Changing a minibinder against Cas2

The target is the CRISPR-associated endoribonuclease Cas2 from Erysipelotrichaceae: MRLMVAFDLPMVSKRDKRVYTKFRKFLMDDGFIMMQFSVYTRFCRNQADADKHIQRVKSNSPDTGNVRILSITEKQFEDMLLIVGTAIPTGREVDKKFTLVIE

The starting design is a 90-residue minibinder: SNVMVFNADNPLGLLLFLLAFIAAQALAQPKGFEAAKKKYEEVKKLAKAELEKQVAKAGAKVSRRLRRMFRRSLREDDKLMEKAEKRRKQ

A model of the two together, with the target as the first chain:
């Protein structure tokens, strides 16, 4: 199993920058690794492990901006990387492959 | 309060997260904006189609919740794509 976290946090004020730094440090300390700016991932042994870390992320998420958490299989993670890391095929093929993997 | 949690068993949640991922990619890599925008628009069409599919099967209360969640999520990602467009090199 794998968790992904995508976030968008304000970076205008000094307080905003402290909030951003604190949240990023929390993710790293909780075992997440950065995939790219504002996108982090963590391997989880099972659903119970994933649920624990989901609650930790929720509890440590700032009141500002937004945070999205996704729980997926390793196969779904690999397929997502293909979509993001390569040119997306025609919409029909993407629909077919993406749907089969999610379900 | 500003946290959305998606489960991949729900195709709409996965598509909405993928939009956020592509938007973050576009912002992080301005030189790749045009490719990212193309991916974003294709995935957005998929997400809209999936929304209508789920709404068609849902009762009125659930349908209203789904549409509200979809609009909120998409608005945030559209803002990121607009920001990425301004940062791109020409």
């Amino acid at each position: 199993m794998r968790l992904m976290v995508a976030f968008d946090l304000p970076m205008v004020s000094k307080r905003d920058k402290r909030v951003y730094t604190k949240f990023r440090k929390f993710l790293m300390d909780d075992g997440f690794i950065m995939m790219q700016f504002s996108v982090y991932t963590r391997f989880c042994r099972n659903q119970a492990d994933a649920d624990k870390h989901i609650q930790r992320v929720k509890s440590n998420s700032p009141d500002t901006g937004n945070v999205r958490i996704l729980s997926i299989t390793e196969k779904q993670f690999e397929d997502m990387l293909l979509i993001v890391g390569t040119a997306i095929p025609t919409g029909r093929e993407v629909d077919k492959k993406f749907t089969l993997v999610i379900e | 309060s500003n946290v959305m949690v998606f489960n991949a068993d729900n195709p709409l949640g996965l598509l909405l997260f993928l939009l956020a991922f592509i938007a973050a990619q576009a912002l992080a890599q301005p030189k790749g904006f045009e490719a990212a925008k193309k991916k974003y628009e294709e995935v957005k069409k998929l997400a809209k189609a999936e929304l209508e599919k789920q709404v068609a099967k849902a009762g009125a209360k659930v349908s209203r919740r789904l549409r509200r969640m979809f609009r909120r999520s998409l608005r945030e990602d559209d803002k990121l794509m607009e920001k990425a467009e301004k940062r791109r090199k020409q």

The binder's strand pairs, backbone to backbone, with target V67, I69 and S71. Its first helix lays F17 and F21 on a largely hydrophobic patch that includes target M4, V39, L70 and M80. Its second helix reaches target V84, and its third passes target D8 and R68. All structures and outcomes are computed rather than measured, with each effect reflecting how a predicted interface is rated.

What happens when the binder takes F6Y and K39Y? The design ranks lower than the start. In the strand, Y6 keeps the backbone pairing and adds contact with target L70. In the second helix, Y39 gives up lysine's hydrogen bond to the backbone of target V84, and binder Q25 stops resting against V84. Those losses may be the cost, but the changes are not separated.

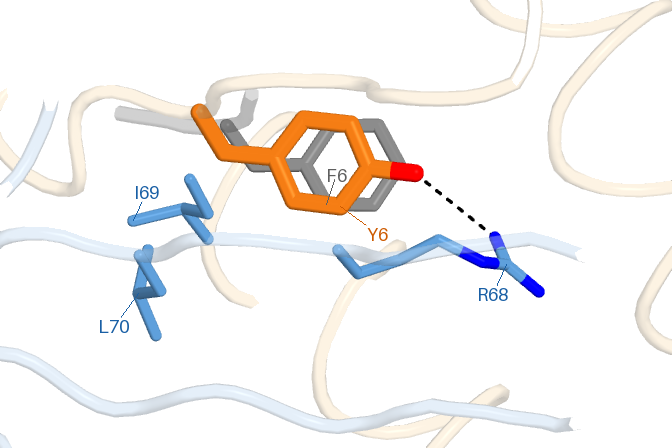
F6Y beside target R68, I69 and L70, with the old side chain gray, the new one orange and target residues blue. Dashes in these pictures mark polar contacts in a single prediction; some don't hold up in repeat predictions, and the text doesn't count them.

How do N10L and L14Y fare? They rank about level with the start and are not kept. Loop position 10 makes no lasting target contact either way. In the first helix, Y14 retains leucine's contact with target M80, adds I72 and V101, and hydrogen-bonds to the Q76 backbone, yet these additions bring no net gain.

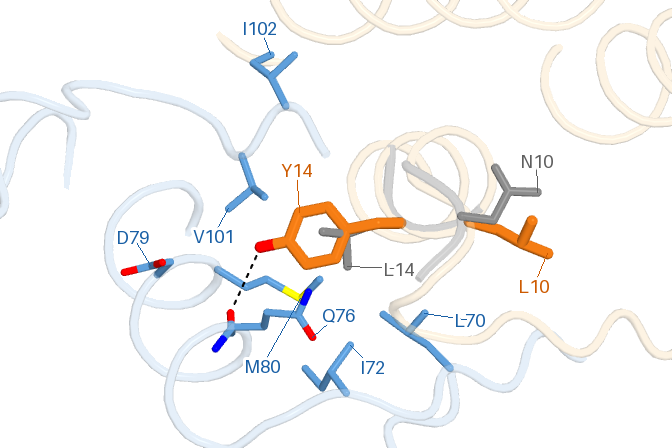
L14Y and N10L, with target I72, Q76, M80 and V101.

What does A20G do in the first helix? The design ranks far lower. Alanine only grazes target A6 and R68, but with glycine the binder cannot be placed reliably. Glycine's flexibility may unsettle the helix that carries binder F17 and F21.

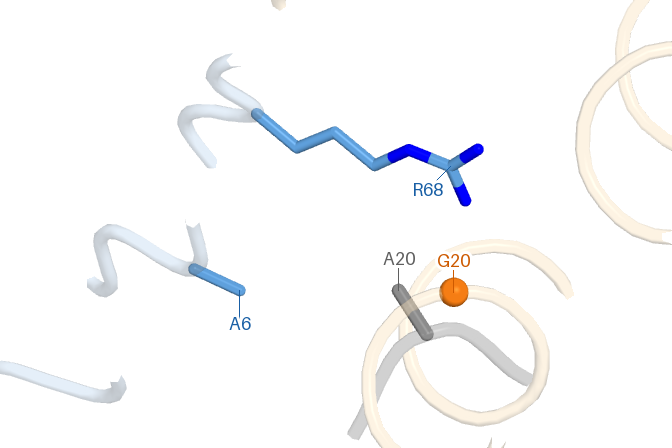
A20G near target A6 and R68.

What follows from reversing a charge with K39E? It ranks far lower than the start. Lysine donates a hydrogen bond to the backbone of target V84, whereas glutamate just lies against A87. A carboxylate cannot donate that bond and is probably a poor neighbor for backbone carbonyls.

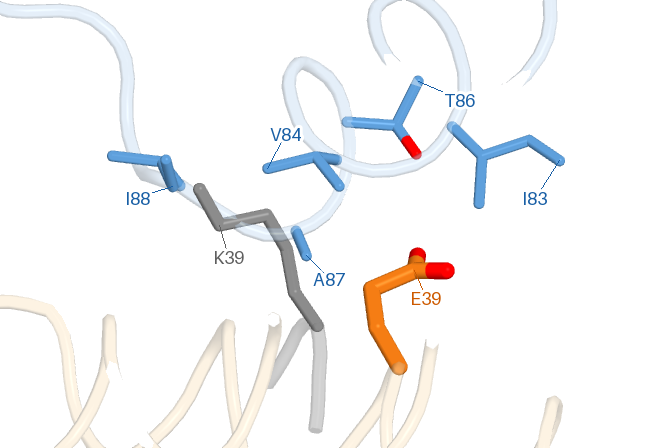
K39E beside target I83, V84 and A87.

And V3A together with L46Y? The pair ranks lower. In the strand, V3 touches target V67 and I69, while alanine touches K58 and V67, and binder N2 loses its backbone pairing with V67. Position 46, in the second helix, has no consistent target contact either way, so a loosened strand is the likelier cause.

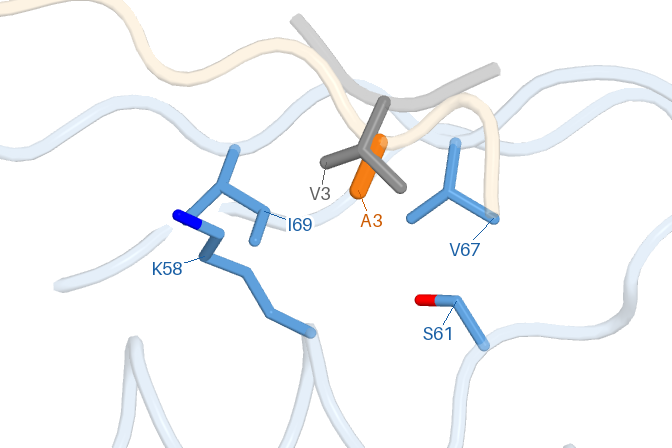
V3A among target K58, V67 and I69.

Where does L18Y leave the design? It ranks lower, so the start remains the running best. This first-helix leucine meets target I83 and F98, and tyrosine keeps only I83. Binder V5, L14 and F21 also lose contact with target K58, M80 and M4 respectively, suggesting that the larger ring shifts the fit.

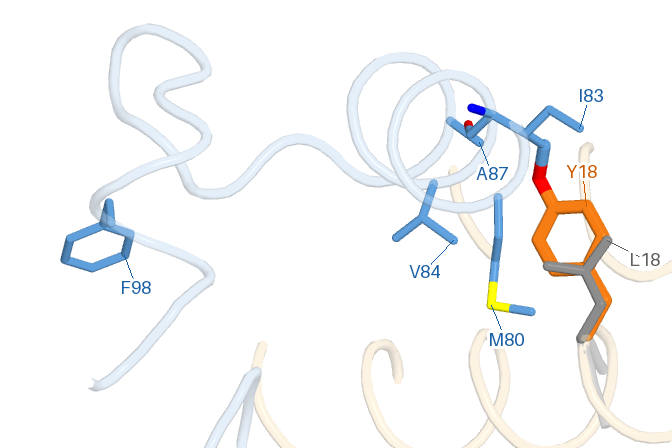
L18Y near target M80, I83 and F98.

What comes of A20M with Q29Y? The design ranks higher and becomes the running best. Where alanine hardly reached the target, M20 lies against its A6, F7, D8 and R68. Binder L16 gains a backbone hydrogen bond to target R68, while binder F6 loses its R68 contact. Loop residue Y29 only brushes target Q36, so methionine filling spare room is the more plausible explanation, though it is not tested alone.

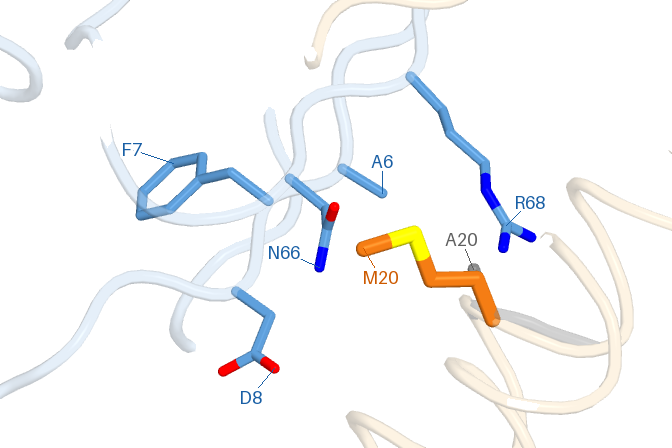
A20M beside target A6, F7, D8 and R68.

Does K83R, in the third helix, make a difference? Yes, it ranks higher and is carried forward. Both lysine and arginine form a salt bridge with target D8, so the contacts alone do not explain the gain. Arginine's broader charged group may meet the carboxylate at a better angle.

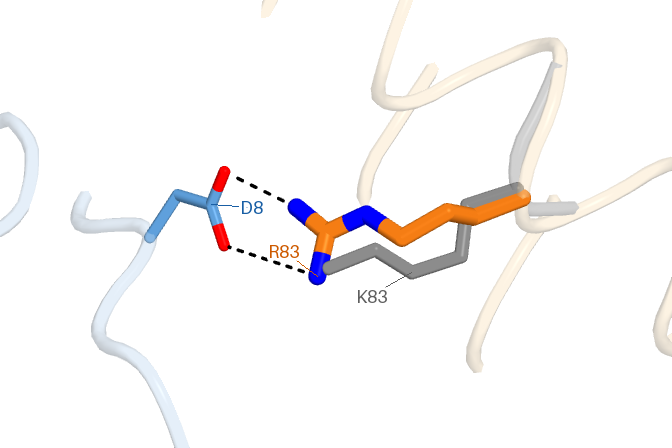
K83R with target D8.

What about Q25N and K39Q? Together they rank far lower than the running best. In the first helix, N25 stays against target Q36 and V84 and adds a hydrogen bond to Q36. Binder K39, here touching target I83 and A87, gives way to a glutamine that hydrogen-bonds to T86 and the I83 backbone. The new bonds do not explain the drop; losing the positive charge might.

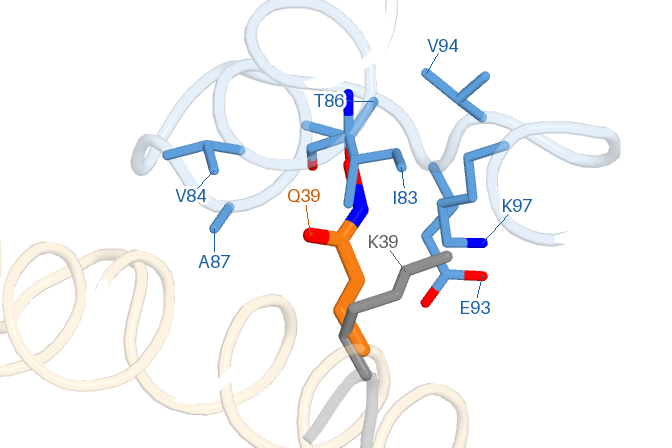
K39Q near target I83, V84, T86 and A87.

How does the binder respond to M4E and S73L? It ranks higher, and both changes are kept. Strand position 4 pairs with target V67 and I69 through its backbone, as before. In the third helix, L73 preserves a backbone hydrogen bond to target R68 and now also presses against that residue, plausibly covering the hydrocarbon part of its long side chain.

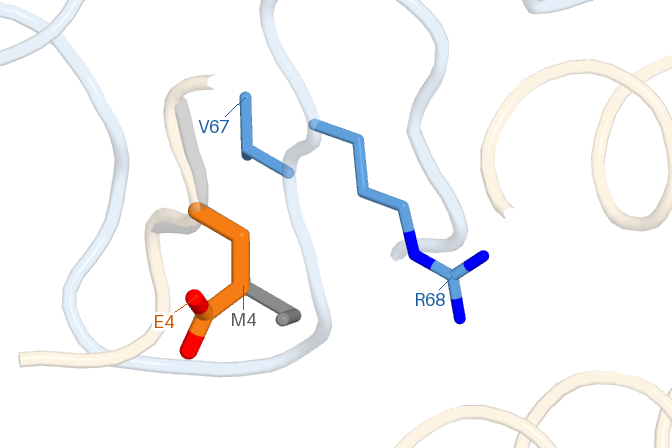
Binder M4E beside target V67 and R68.

What if that leucine is shortened, with L73A? The result ranks lower. Alanine keeps the backbone hydrogen bond to target R68 but loses the packing, and a new salt bridge from binder E4 to R68 does not make up for it. This supports a contribution from the leucine side chain itself.

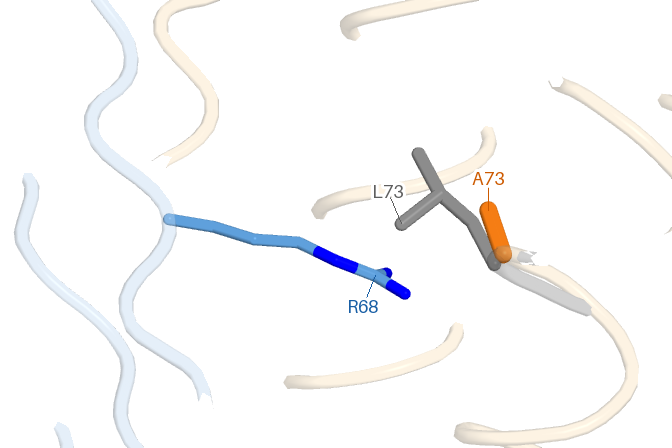
L73A next to target R68.

What is the effect of F6M with G32D? This trial ranks lower. M6 maintains the strand pairing and adds contacts with target R68 and L70. Loop position 32 goes from skimming target A87 to touching P89, and binder Q25 loses its hydrogen bond to the target V84 backbone. Replacing glycine may strain the loop, but either change could be responsible.

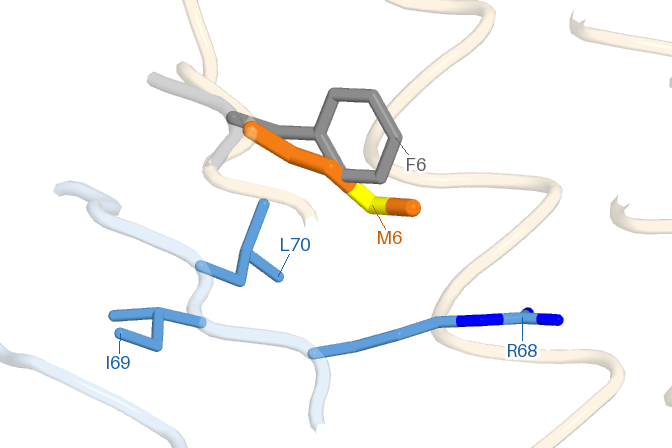
F6M beside target R68, I69 and L70.

How do A36I and E76Q compare with the running best? They rank about the same and are not adopted. In the third helix, Q76 stays against target N66 and adds hydrogen bonds to N66 and R68. In the second, I36 loses alanine's faint contact with target A87. Binder L18 also picks up target F98. The new hydrogen bonds may merely replace bonds to water.

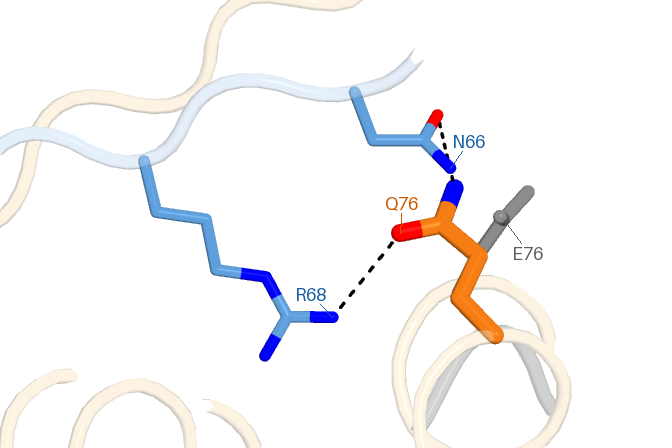
E76Q near target N66 and R68.

What do L14M and A28G bring to the first helix? The ranking hardly moves, and neither is kept. M14 holds on to target Q76 but not M80, and position 28 still only grazes target F37. Binder L27 gains contact with F37 while binder L80 leaves target D8, so gains and losses may cancel.

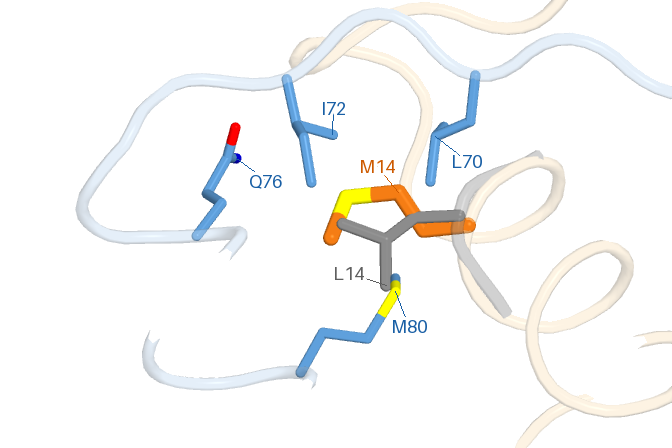
L14M beside target Q76 and M80.

And A36I on its own? It ranks level with the running best, which stays as it is. The slight contact with target A87 disappears again, suggesting that it matters little.

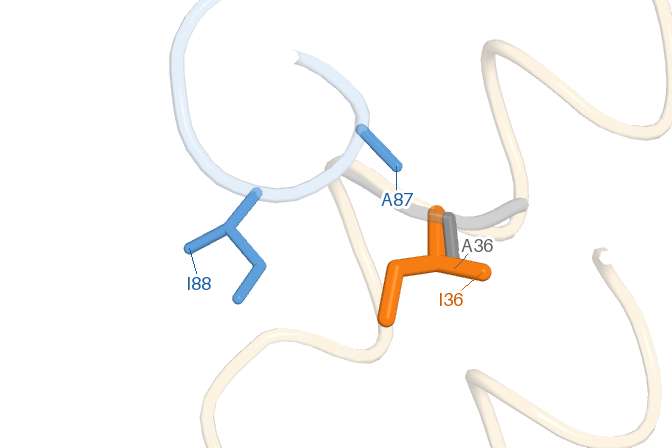
A36I near target A87 and I88.

What happens with F21S? The design ranks lower. Phenylalanine sits among target M4, M35, Q36, V39, M80 and V84, while serine retains only the backbone hydrogen bond to Q36. Binder F17 also loses target M80, and binder A8 and Q25 lose hydrogen bonds. A small polar side chain probably leaves this hydrophobic hollow unfilled.

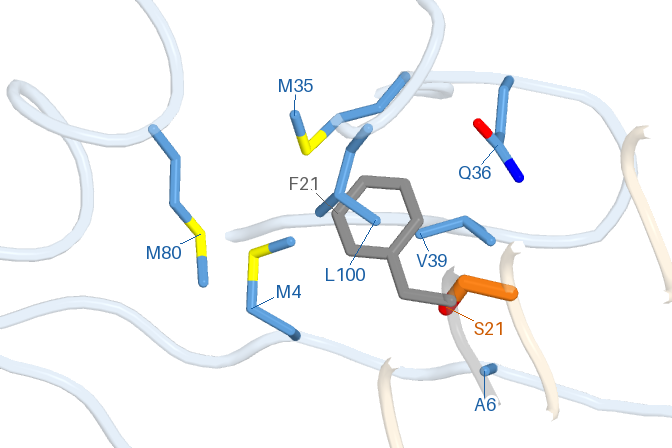
F21S among target M4, M35, Q36, V39 and M80.

How does N2S with M20G turn out? It ranks far lower. Ahead of the strand, S2 pairs with the backbone of target G65 and V67 but lacks asparagine's hydrogen bonds to P62 and T64. G20 loses methionine's contacts with target A6, F7 and D8 and scarcely reaches R68. Binder Q25 and L73 lose hydrogen bonds too. The earlier A20G result points to glycine, though N2S may share the blame.

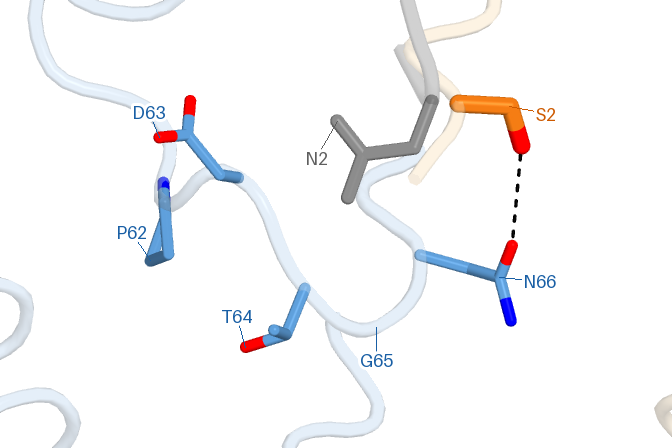
N2S beside target P62, T64 and G65.

What does exchanging rings with F17H do? The design ranks far lower than the running best. Histidine still meets target M4, R68 and L70 but loses V5, A6 and M80, and binder Q25 loses its hydrogen bond to target V84. The smaller, more polar ring seems ill suited to this mostly nonpolar surface.

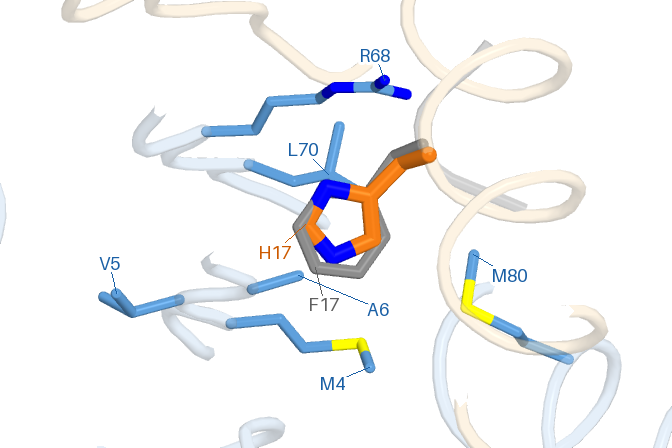
F17H among target M4, V5, A6, R68, L70 and M80.

The best design overall carries M4E, A20M, Q29Y, S73L and K83R. It ranks far higher than the start, and its interface is predicted with confidence.

Its sequence is: SNVEVFNADNPLGLLLFLLMFIAAQALAYPKGFEAAKKKYEEVKKLAKAELEKQVAKAGAKVSRRLRRMFRRLLREDDKLMERAEKRRKQ

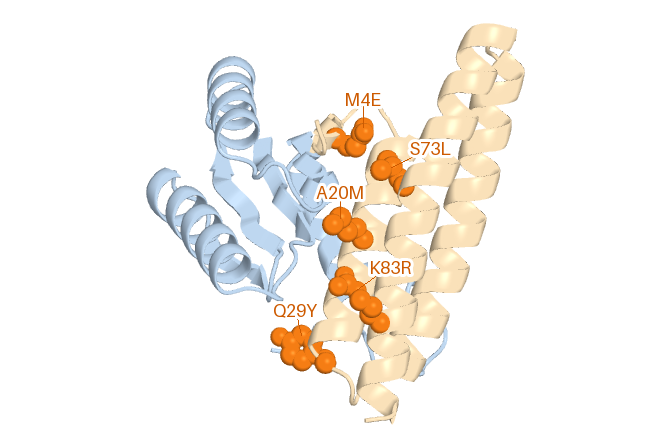
The final complex, with the target pale blue, the binder pale orange and side chains that differ from the start as orange spheres.

So what does this target want from a binder? The predictions favor a strand paired with target V67, I69 and S71, and a helix offering large hydrophobic side chains: phenylalanine at binder positions 17 and 21, leucine at 18 and probably methionine at 20. Around that core they favor leucine at 73 against target R68, arginine at 83 opposite target D8, and lysine at 39 by the backbone of target I83 and V84.

They disfavor glycine at binder position 20, smaller polar residues at 17 or 21, tyrosine at 18 and alanine at 73. Every design replacing K39 ranks lower, although only glutamate is tried alone. Extra hydrogen bonds from binder positions 14 and 76 bring no evident gain in predicted binding.